Residue changes in a 68-residue minibinder against dUTP diphosphatase

Target, dUTP diphosphatase (possibly one domain of it): MIKIKLTHPDCMPKIGSEEAAGMDLRAFFGTNPNSDLRAIAPGKSLMIDTGVAMEIPQGWVGIVVPRSSLGKRKLMIANTAGVIDSDYRGTIKMNLFNYGSELQTLENFERLCQIVIVPHYSTHHFEIVDELEETVRGEGGFGSSGSK
Starting minibinder: DEEKISKFYDLAIELIDEAVENGEMNPKGLDALEQKIRQRAKEKGYGELDDIADAIMKILRRFVARKQ

The two are predicted to dock like this:
């Protein structure tokens, strides 16, 4: 069970179907009745708080990715995806980038991104070596040149 | 000119954020906001970007209309 802290009750994430891998996160602009809109200009980014903090288990990581609807509006996460470490206790934030040609408007509590919690291999357990074990694929990938 | 357009959007966003903060996301507030955007754009030499101002105000008015 993952403990979640909410800045405001309306920040409650939407849990998808029983088979959903992710949990939808909402924009949080505050509770002032006047603060129900934010705009992102073409070629600009906006850091958006979700009002959600999580106690992610050690050995697990949160990956924040856009919901599919964001791509239709030409919005993306500026750094590709958010990486939320297990010791992070701040609220999760979304840095949205408008790669379109029109102003985009966002509403308070609108669902924008989702978070998926996955196990990870710790980066503290790397061993630097001179050679790697050979495989049939070798260095082939991404349409490598030649016979591969 | 991409830099001029970027500066115009910076100006517009600043004024939009101010209008939001002041509770002016309504028809009367949007009329005033449009006047501010166009006037300040003219003062800074961005007056020829009227097409962008038109697009911005169309989007904002659509947003306000949906809230009614």
């Amino acid at each position: 069970m993952i403990k979640i802290k909410l800045t405001h009750p309306d920040c409650m994430p939407k849990i998808g179907s029983e088979e959903a891998a992710g949990m939808d996160l909402r924009a949080f602009f505050g509770t002032n009745p006047n603060s129900d809109l934010r705009a992102i200009a073409p070629g600009k980014s906006l850091m958006i708080d979700t009002g959600v903090a999580m106690e992610i288990p050690q050995g697990w990581v949160g990956i924040v990715v856009p919901r599919s609807s964001l791509g239709k509006r030409k919005l993306m996460i500026a750094n590709t995806a958010g990486v939320i470490d297990s010791d992070y206790r701040g609220t999760i934030k979304m840095n949205l980038f408008n790669y379109g040609s029109e102003l985009q408007t966002l509403e308070n509590f609108e669902r924008l991104c989702q978070i998926v919690i996955v196990p990870h291999y710790s980066t503290h357990h790397f061993e630097i070596v001179d050679e790697l074990e050979e495989t049939v694929r070798g260095e082939g990938g991404f349409g490598s040149s030649g016979s591969k | 000119d991409e830099e001029k357009i970027s500066k115009f959007y910076d100006l517009a966003i600043e004024l939009i954020d101010e209008a939001v903060e002041n509770g002016e996301m309504n028809p009367k507030g949007l009329d005033a906001l449009e006047q501010k955007i166009r006037q300040r754009a003219k003062e800074k030499g961005y007056g020829e970007l009227d097409d962008i101002a038109d697009a911005i105000m169309k989007i904002l008015r659509r947003f306000v209309a949906r809230k009614q």

Nothing here was tested in a lab: the structures are computed, and so is the call on every change, which rests on how a structure prediction model scored the interface.

1. The first mutant carried valine in place of Ile56, in helix 3 of the binder. It ranked higher than the starting design and became the parent for the next mutant. Ile56 had only a marginal contact with the target's Leu103, and Val56 had the same. Valine is slightly smaller and just as greasy, so it may simply have suited the edge of this contact better, but the contacts themselves don't explain the gain.

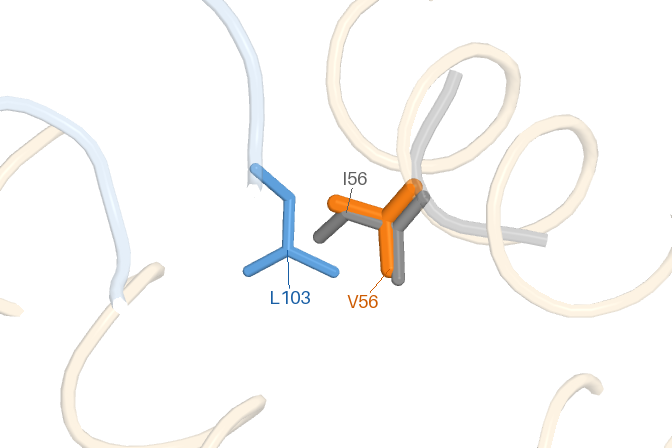
Valine in place of Ile56 near the target's Leu103, with the old side chain in gray, the new one in orange and the target in blue. Only one of the repeated predictions is pictured each time, with dashes for its possible hydrogen bonds; a bond that most other predictions lack is treated as absent in the text.

2. Next came isoleucine in place of Met25, in the loop after helix 1. Computed binding stayed about level, so the parent kept its methionine. Met25 rested against the target's Leu37, and Ile25 did the same. Both side chains are hydrophobic and of similar bulk, which probably explains why the swap made so little difference.

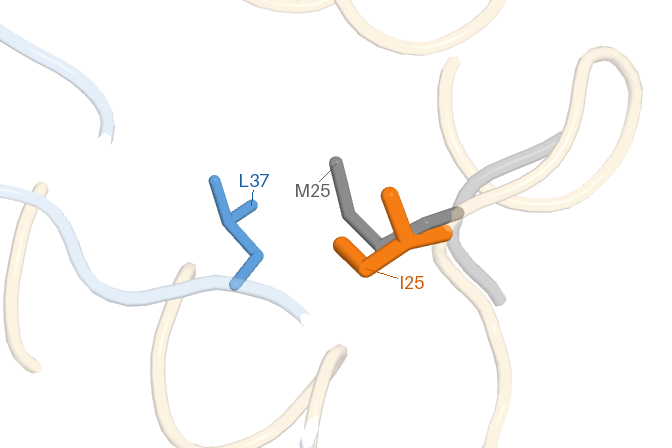
Isoleucine in place of Met25, beside the target's Leu37.

3. This mutant combined two changes: asparagine in place of Tyr9, in helix 1, and isoleucine in place of Met25. It ranked far lower than the parent, and neither change was kept. In the parent, Tyr9 lay against the target's Ala41 and Pro42, while Met25 covered Leu37. In the mutant, the model could not place either new side chain reliably. Since the Met25 change had been neutral by itself, suspicion falls on position 9, where a small polar side chain replaced a large aromatic one.

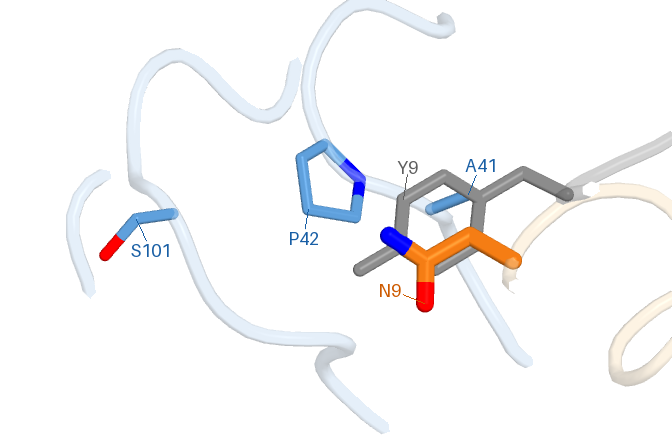
Asparagine in place of Tyr9, near the target's Ala41, Pro42 and Ser101.

4. Aspartate in place of Glu14, in helix 1, was paired with alanine in place of Lys42, in helix 2. The mutant ranked about the same as the parent, which stayed unchanged. None of the four side chains, old or new, held a lasting contact with the target. The first change kept the negative charge and the second removed a positive one, and at positions this far from the interface neither seems to have mattered.

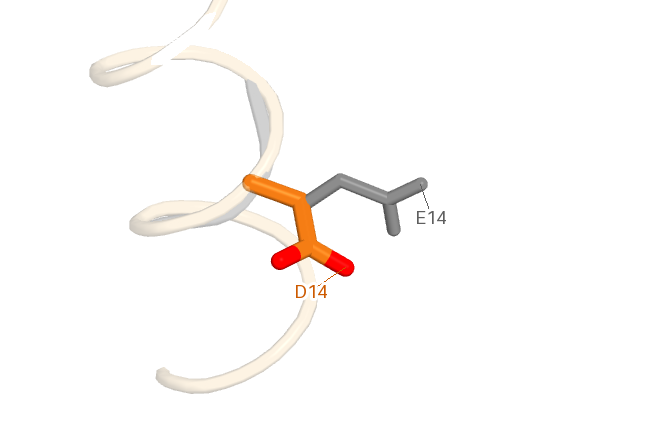
Aspartate in place of Glu14, with no target residue close enough to be drawn.

5. Asparagine in place of Tyr9 returned, this time with valine in place of Ile13, one turn further along helix 1. The pair was predicted to destabilize the complex severely, and the parent stood. Asn9 kept Pro42 of the target but lost Ala41. Val13 still touched Ala39 and Ala41, and added Leu103. Elsewhere, the binder's Ser6 lost its hydrogen bond to the target's Lys44, and Met25 came away from Leu37. Asparagine is probably too small and polar to fill tyrosine's place, though this mutant alone can't separate the two changes.

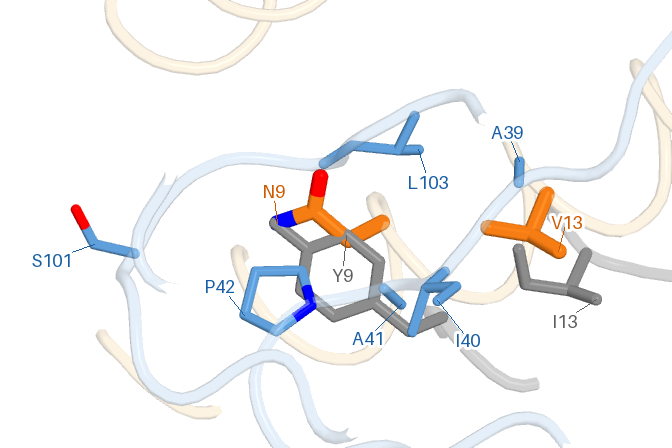
Asparagine in place of Tyr9 and valine in place of Ile13, near the target's Ala39, Ala41, Pro42 and Leu103.

6. Arginine in place of Lys67, near the end of helix 3, was made alone. Computed binding barely moved, and the parent kept lysine. Lys67 had formed a salt bridge with the target's Glu107, whereas Arg67 paired with Asp36. The binder's Glu21 also gained a salt bridge with the target's Arg38. The likely reason for the tie is that both side chains are positively charged and have acidic partners within reach.

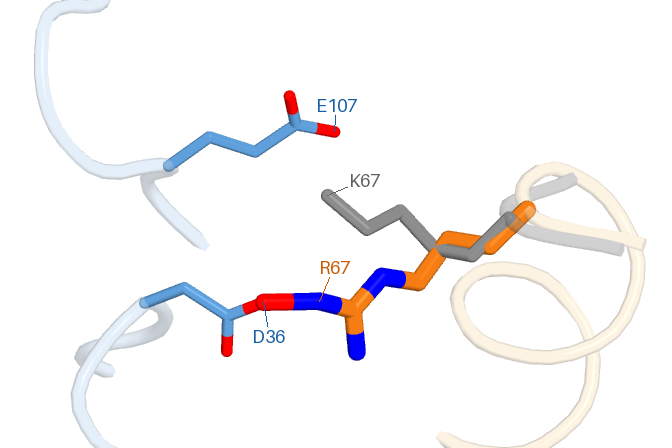
Arginine in place of Lys67, near the target's Asp36 and Glu107.

7. Here asparagine in place of Tyr9 was the only change. The mutant ranked far lower, and the parent kept its tyrosine. Tyr9 had covered the target's Ala41 and Pro42, but Asn9 had no reliably predicted position. With nothing else altered, this mutant shows that the one change was enough for a large predicted loss. The plain inference is that this greasy patch is poorly served by a short, polar side chain.

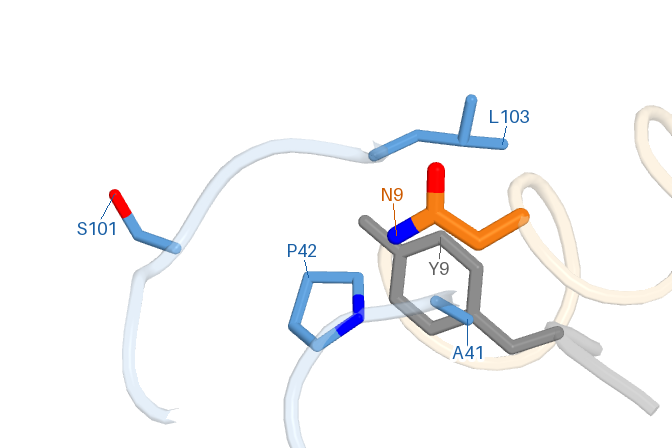
Asparagine in place of Tyr9, near the target's Ala41, Pro42, Ser101 and Leu103.

8. Leucine in place of Lys4, near the start of helix 1, swapped a charged side chain for a hydrophobic one. It made no real difference to the ranking, and the parent carried on unchanged. Neither Lys4 nor Leu4 held a steady contact with the target, so there was probably little here for the new chemistry to act on.

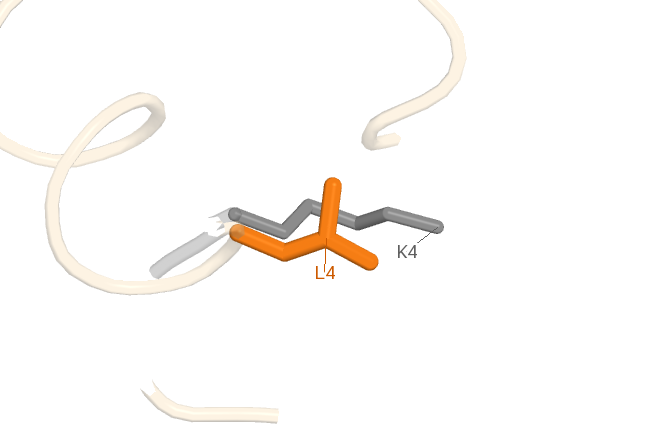
Leucine in place of Lys4, with no target residue close enough to be drawn.

9. Two changes near the end of helix 1 were made together: histidine in place of Asn22, and phenylalanine in place of Met25 in the loop. Computed binding went down, and the parent was retained. Asn22 had only grazed the target's Asn34, and His22 lost even that. Phe25 still covered Leu37, but the binder's Val20 no longer reached it. The bulkier phenylalanine may have crowded its neighbor, though the two changes were not tested apart.

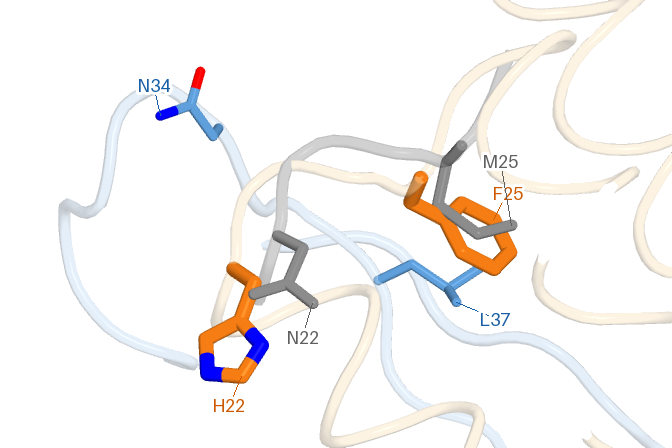
Histidine in place of Asn22 and phenylalanine in place of Met25, near the target's Asn34 and Leu37.

10. Tryptophan in place of Leu60, in helix 3, was a single change to a much larger side chain. It was predicted to destabilize the complex severely, so leucine stayed in the parent. Leu60 had sat against the target's Leu103, while Trp60 moved to Leu37 and Ala39. Val20 and Met25 of the binder lost Leu37, and Ser6 lost its hydrogen bond to Lys44. Tyr9 and Ile13 picked up Leu103, yet the ranking still fell. Tryptophan is probably too big for this spot and pushed the binder into a different fit.

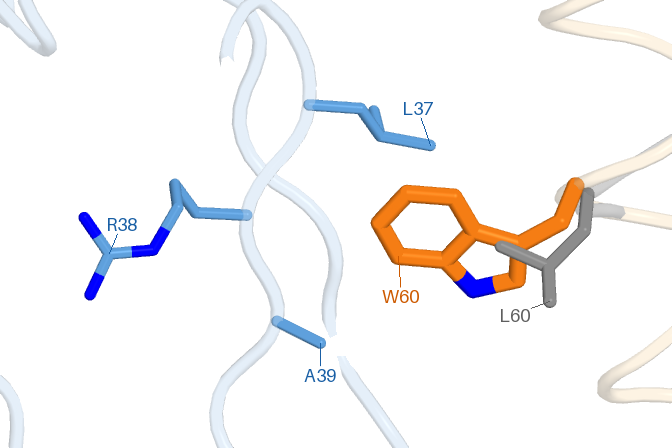
Tryptophan in place of Leu60, near the target's Leu37, Arg38 and Ala39, with the old binder laid onto the new pose.

11. Serine in place of Val20, in helix 1, came with asparagine in place of Lys67, in helix 3. The mutant was on a par with the parent, and neither change was adopted. Val20 had made a hydrophobic contact with the target's Leu37. Ser20 still touched it, and its side chain added hydrogen bonds to Asp36 and to the backbone of Asp36 and Leu37. Asn67 lost the salt bridge to Glu107, keeping only a faint contact. Meanwhile, the binder's Glu21 gained polar contacts with Asn32, Ser35 and Arg38. New polar contacts may have offset what was lost.

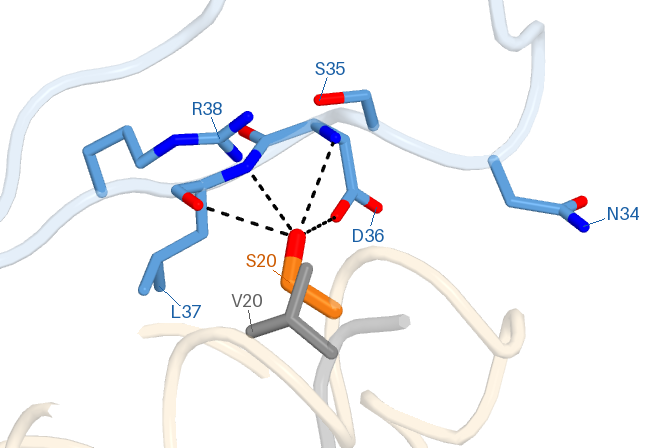
Serine in place of Val20, near the target's Asn34, Ser35, Asp36, Leu37 and Arg38.

12. Phenylalanine in place of Tyr9 was joined by serine in place of Asp10, both in helix 1. This mutant ranked far lower than the parent, which went forward as it was. Phe9 still covered Ala41 and Pro42 of the target and also reached Leu103. Ser10, however, had no steady contact, where Asp10 had formed a salt bridge with Lys44. Ser6 lost its hydrogen bond to the same lysine. Leaving that positive charge without its partner is a likely cost, but the share owed to each change is unknown.

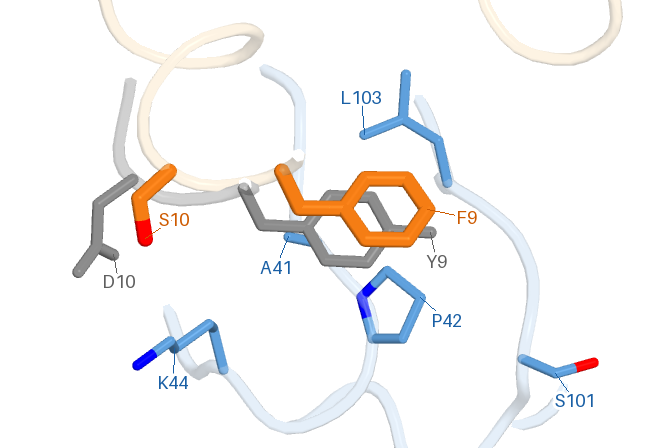
Phenylalanine in place of Tyr9 and serine in place of Asp10, near the target's Ala41, Pro42, Lys44 and Leu103.

13. Phenylalanine in place of Tyr9 was tried again, now with isoleucine in place of Glu21, at the far end of helix 1. Computed binding went down by a wide margin, and the parent kept both original residues. Phe9 again touched Ala41, Pro42 and Leu103 of the target. At position 21, the binder's backbone kept its hydrogen bond to Asn34. The listed contacts therefore don't account for the fall. Losing tyrosine's hydroxyl or glutamate's charge could each have contributed.

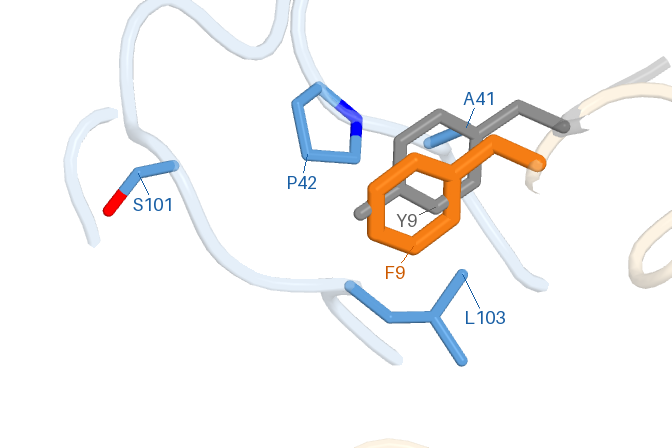
Phenylalanine in place of Tyr9, near the target's Ala41, Pro42, Ser101 and Leu103.

14. Glutamate in place of Leu11 and alanine in place of Asn22, both in helix 1, made up the next mutant. It ranked level with the parent, which was left alone. Neither Leu11 nor Glu11 had a steady contact with the target. Asn22 had grazed the target's Asn34, and Ala22 did likewise. Glu21 of the binder gained a hydrogen bond to Ser35. With so little contact at either position to begin with, a flat result is unsurprising.

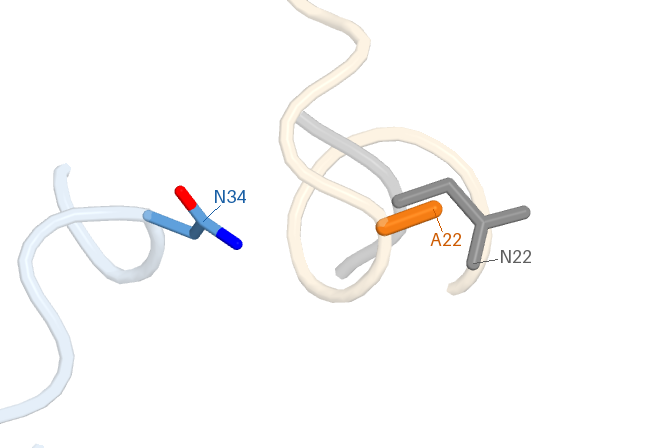
Alanine in place of Asn22, near the target's Asn34.

15. Methionine in place of Ser6 and isoleucine in place of Val20 were made together in helix 1. The pair was predicted to destabilize the complex by a large margin, so the parent kept serine and valine. Ile20 held the same contact with the target's Leu37 that Val20 had. Ser6 had hydrogen-bonded to Lys44, and Met6 had no steady contact at all. Methionine's greasy side chain is a poor substitute for that polar contact, which makes position 6 the likelier source of the loss, though not a proven one.

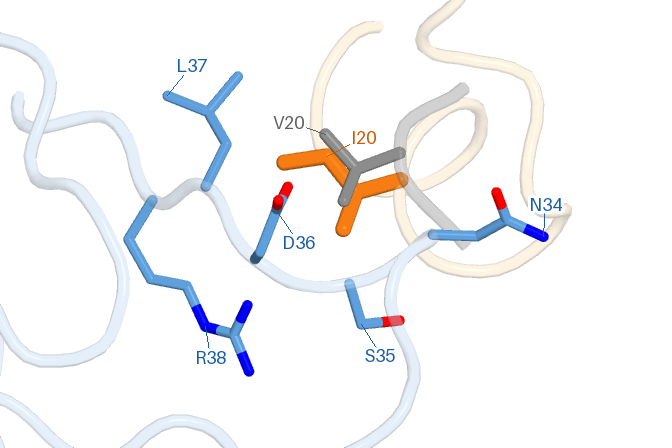
Isoleucine in place of Val20, near the target's Asn34, Ser35, Asp36, Leu37 and Arg38.

16. Leucine in place of Tyr9, in helix 1, was combined with histidine in place of Arg66, in helix 3. The mutant ranked far lower, and the parent remained. Tyr9 had covered the target's Ala41 and Pro42, whereas Arg66 had no steady contact in the parent. Neither new side chain could be placed reliably. Leucine is hydrophobic but lacks both the aromatic ring and the hydroxyl, so greasiness alone may not satisfy position 9. The histidine change was not tested separately.

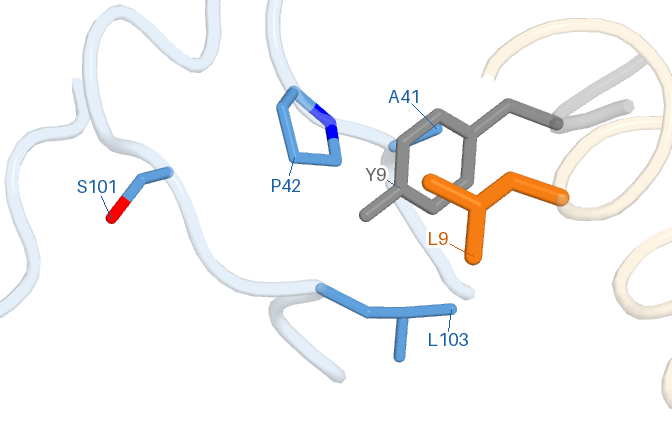
Leucine in place of Tyr9, near the target's Ala41, Pro42, Ser101 and Leu103.

17. Two hydrophobic residues of helix 3 became polar: serine in place of Ile59, and glutamine in place of Phe63. Computed binding held about steady, and the parent kept the original pair. Ser59 still touched the target's Leu103, as Ile59 had. Phe63 had lain against Leu37 and Glu107. Gln63 kept Leu37, added Thr105, and formed hydrogen bonds to Thr105 and Glu107. Those polar contacts may have made up for the lost hydrophobic surface.

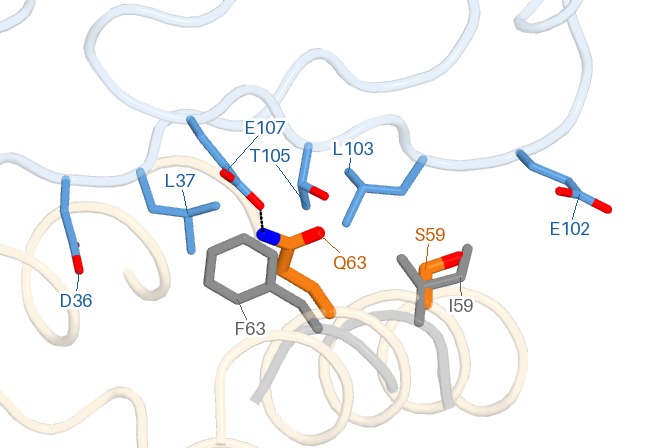
Serine in place of Ile59 and glutamine in place of Phe63, near the target's Leu37, Leu103, Thr105 and Glu107.

18. Serine in place of Ala55 and valine in place of Phe63, both in helix 3, formed the next mutant. It ranked higher, and both changes passed into the new parent alongside Val56. Position 55 had no steady contact with the target before or after. Phe63 had touched Leu37 and Glu107, while the smaller Val63 touched Thr105 instead. A compact side chain may fit better beside Thr105, but the contacts don't clearly explain the gain, and the two changes were not separated.

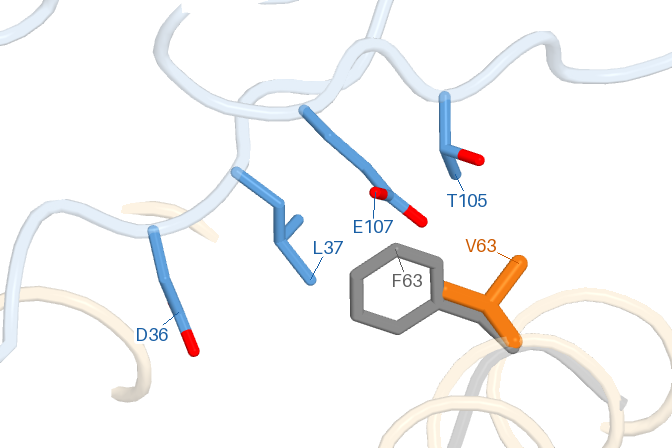
Valine in place of Phe63, near the target's Asp36, Leu37, Thr105 and Glu107.

19. Asparagine in place of Tyr9 was then made alone in the new parent. Computed binding went down, plainly though less drastically than in the earlier parent, and tyrosine was kept. Asn9 held on to the target's Ala41 but lost Pro42. Nearby, the binder's Ile13 gained Ile40 and Ile16 gained Leu103, which did not make up the difference. As before, asparagine is probably too small and polar to replace tyrosine's broad contact.

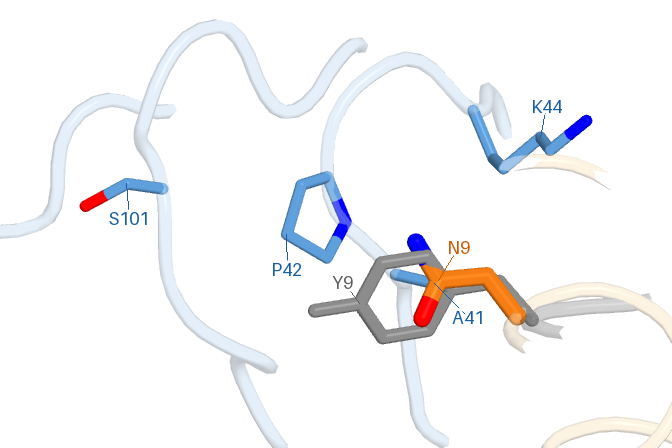
Asparagine in place of Tyr9, near the target's Ala41, Pro42, Lys44 and Ser101.

The best design overall was therefore the parent used for that last comparison. It carries valine in place of Ile56, serine in place of Ala55 and valine in place of Phe63, and it ranks higher than the starting design.

Best design: DEEKISKFYDLAIELIDEAVENGEMNPKGLDALEQKIRQRAKEKGYGELDDIADSVMKILRRVVARKQ

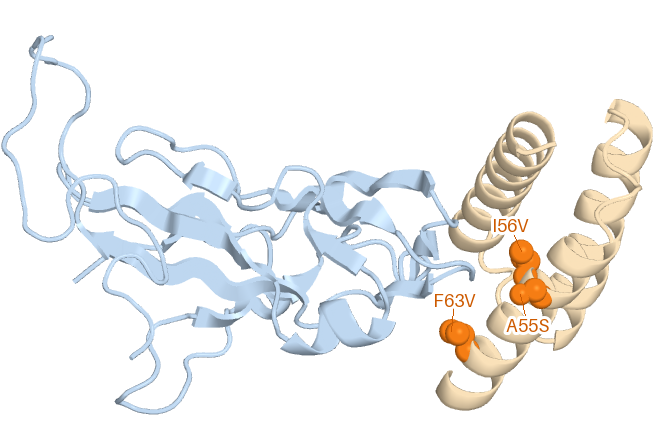
The whole complex of the best design, with the target in pale blue, the binder in pale orange and the side chains that differ from the start as orange spheres.

What does this target want from a binder? The predictions favor tyrosine at position 9, against the target's Ala41 and Pro42. Asparagine ranked lower there in every test, including twice alone. Phenylalanine and leucine also ranked far lower, but always with a second change.

Next to that patch, the target's Lys44 appears to want a negative charge from Asp10 and a small hydrogen-bonding side chain from Ser6. Both were altered only in pairs, so this is a sensible default rather than a settled rule.

In helix 3, leucine is favored at position 60, against the target's Leu103. Tryptophan alone brought a large predicted loss, so avoid great bulk there. Position 63 is more open: valine was part of a gain, and glutamine part of a tie. Valine at position 56 helped by itself.

Around the target's Leu37, medium-sized hydrophobic residues suit positions 20 and 25. Isoleucine matched methionine at 25, and serine at 20 was tolerated alongside another change. Be wary of phenylalanine at 25, which appeared only in a lower-ranked pair. At position 67, lysine and arginine both work in the model, facing the acidic Asp36 and Glu107, but the tie with asparagine suggests the charge is helpful rather than essential.

Positions 4, 11, 14 and 42, which have no steady contact with the target, gave no predicted gain or loss when changed, so they are poor places to look for better predicted binding.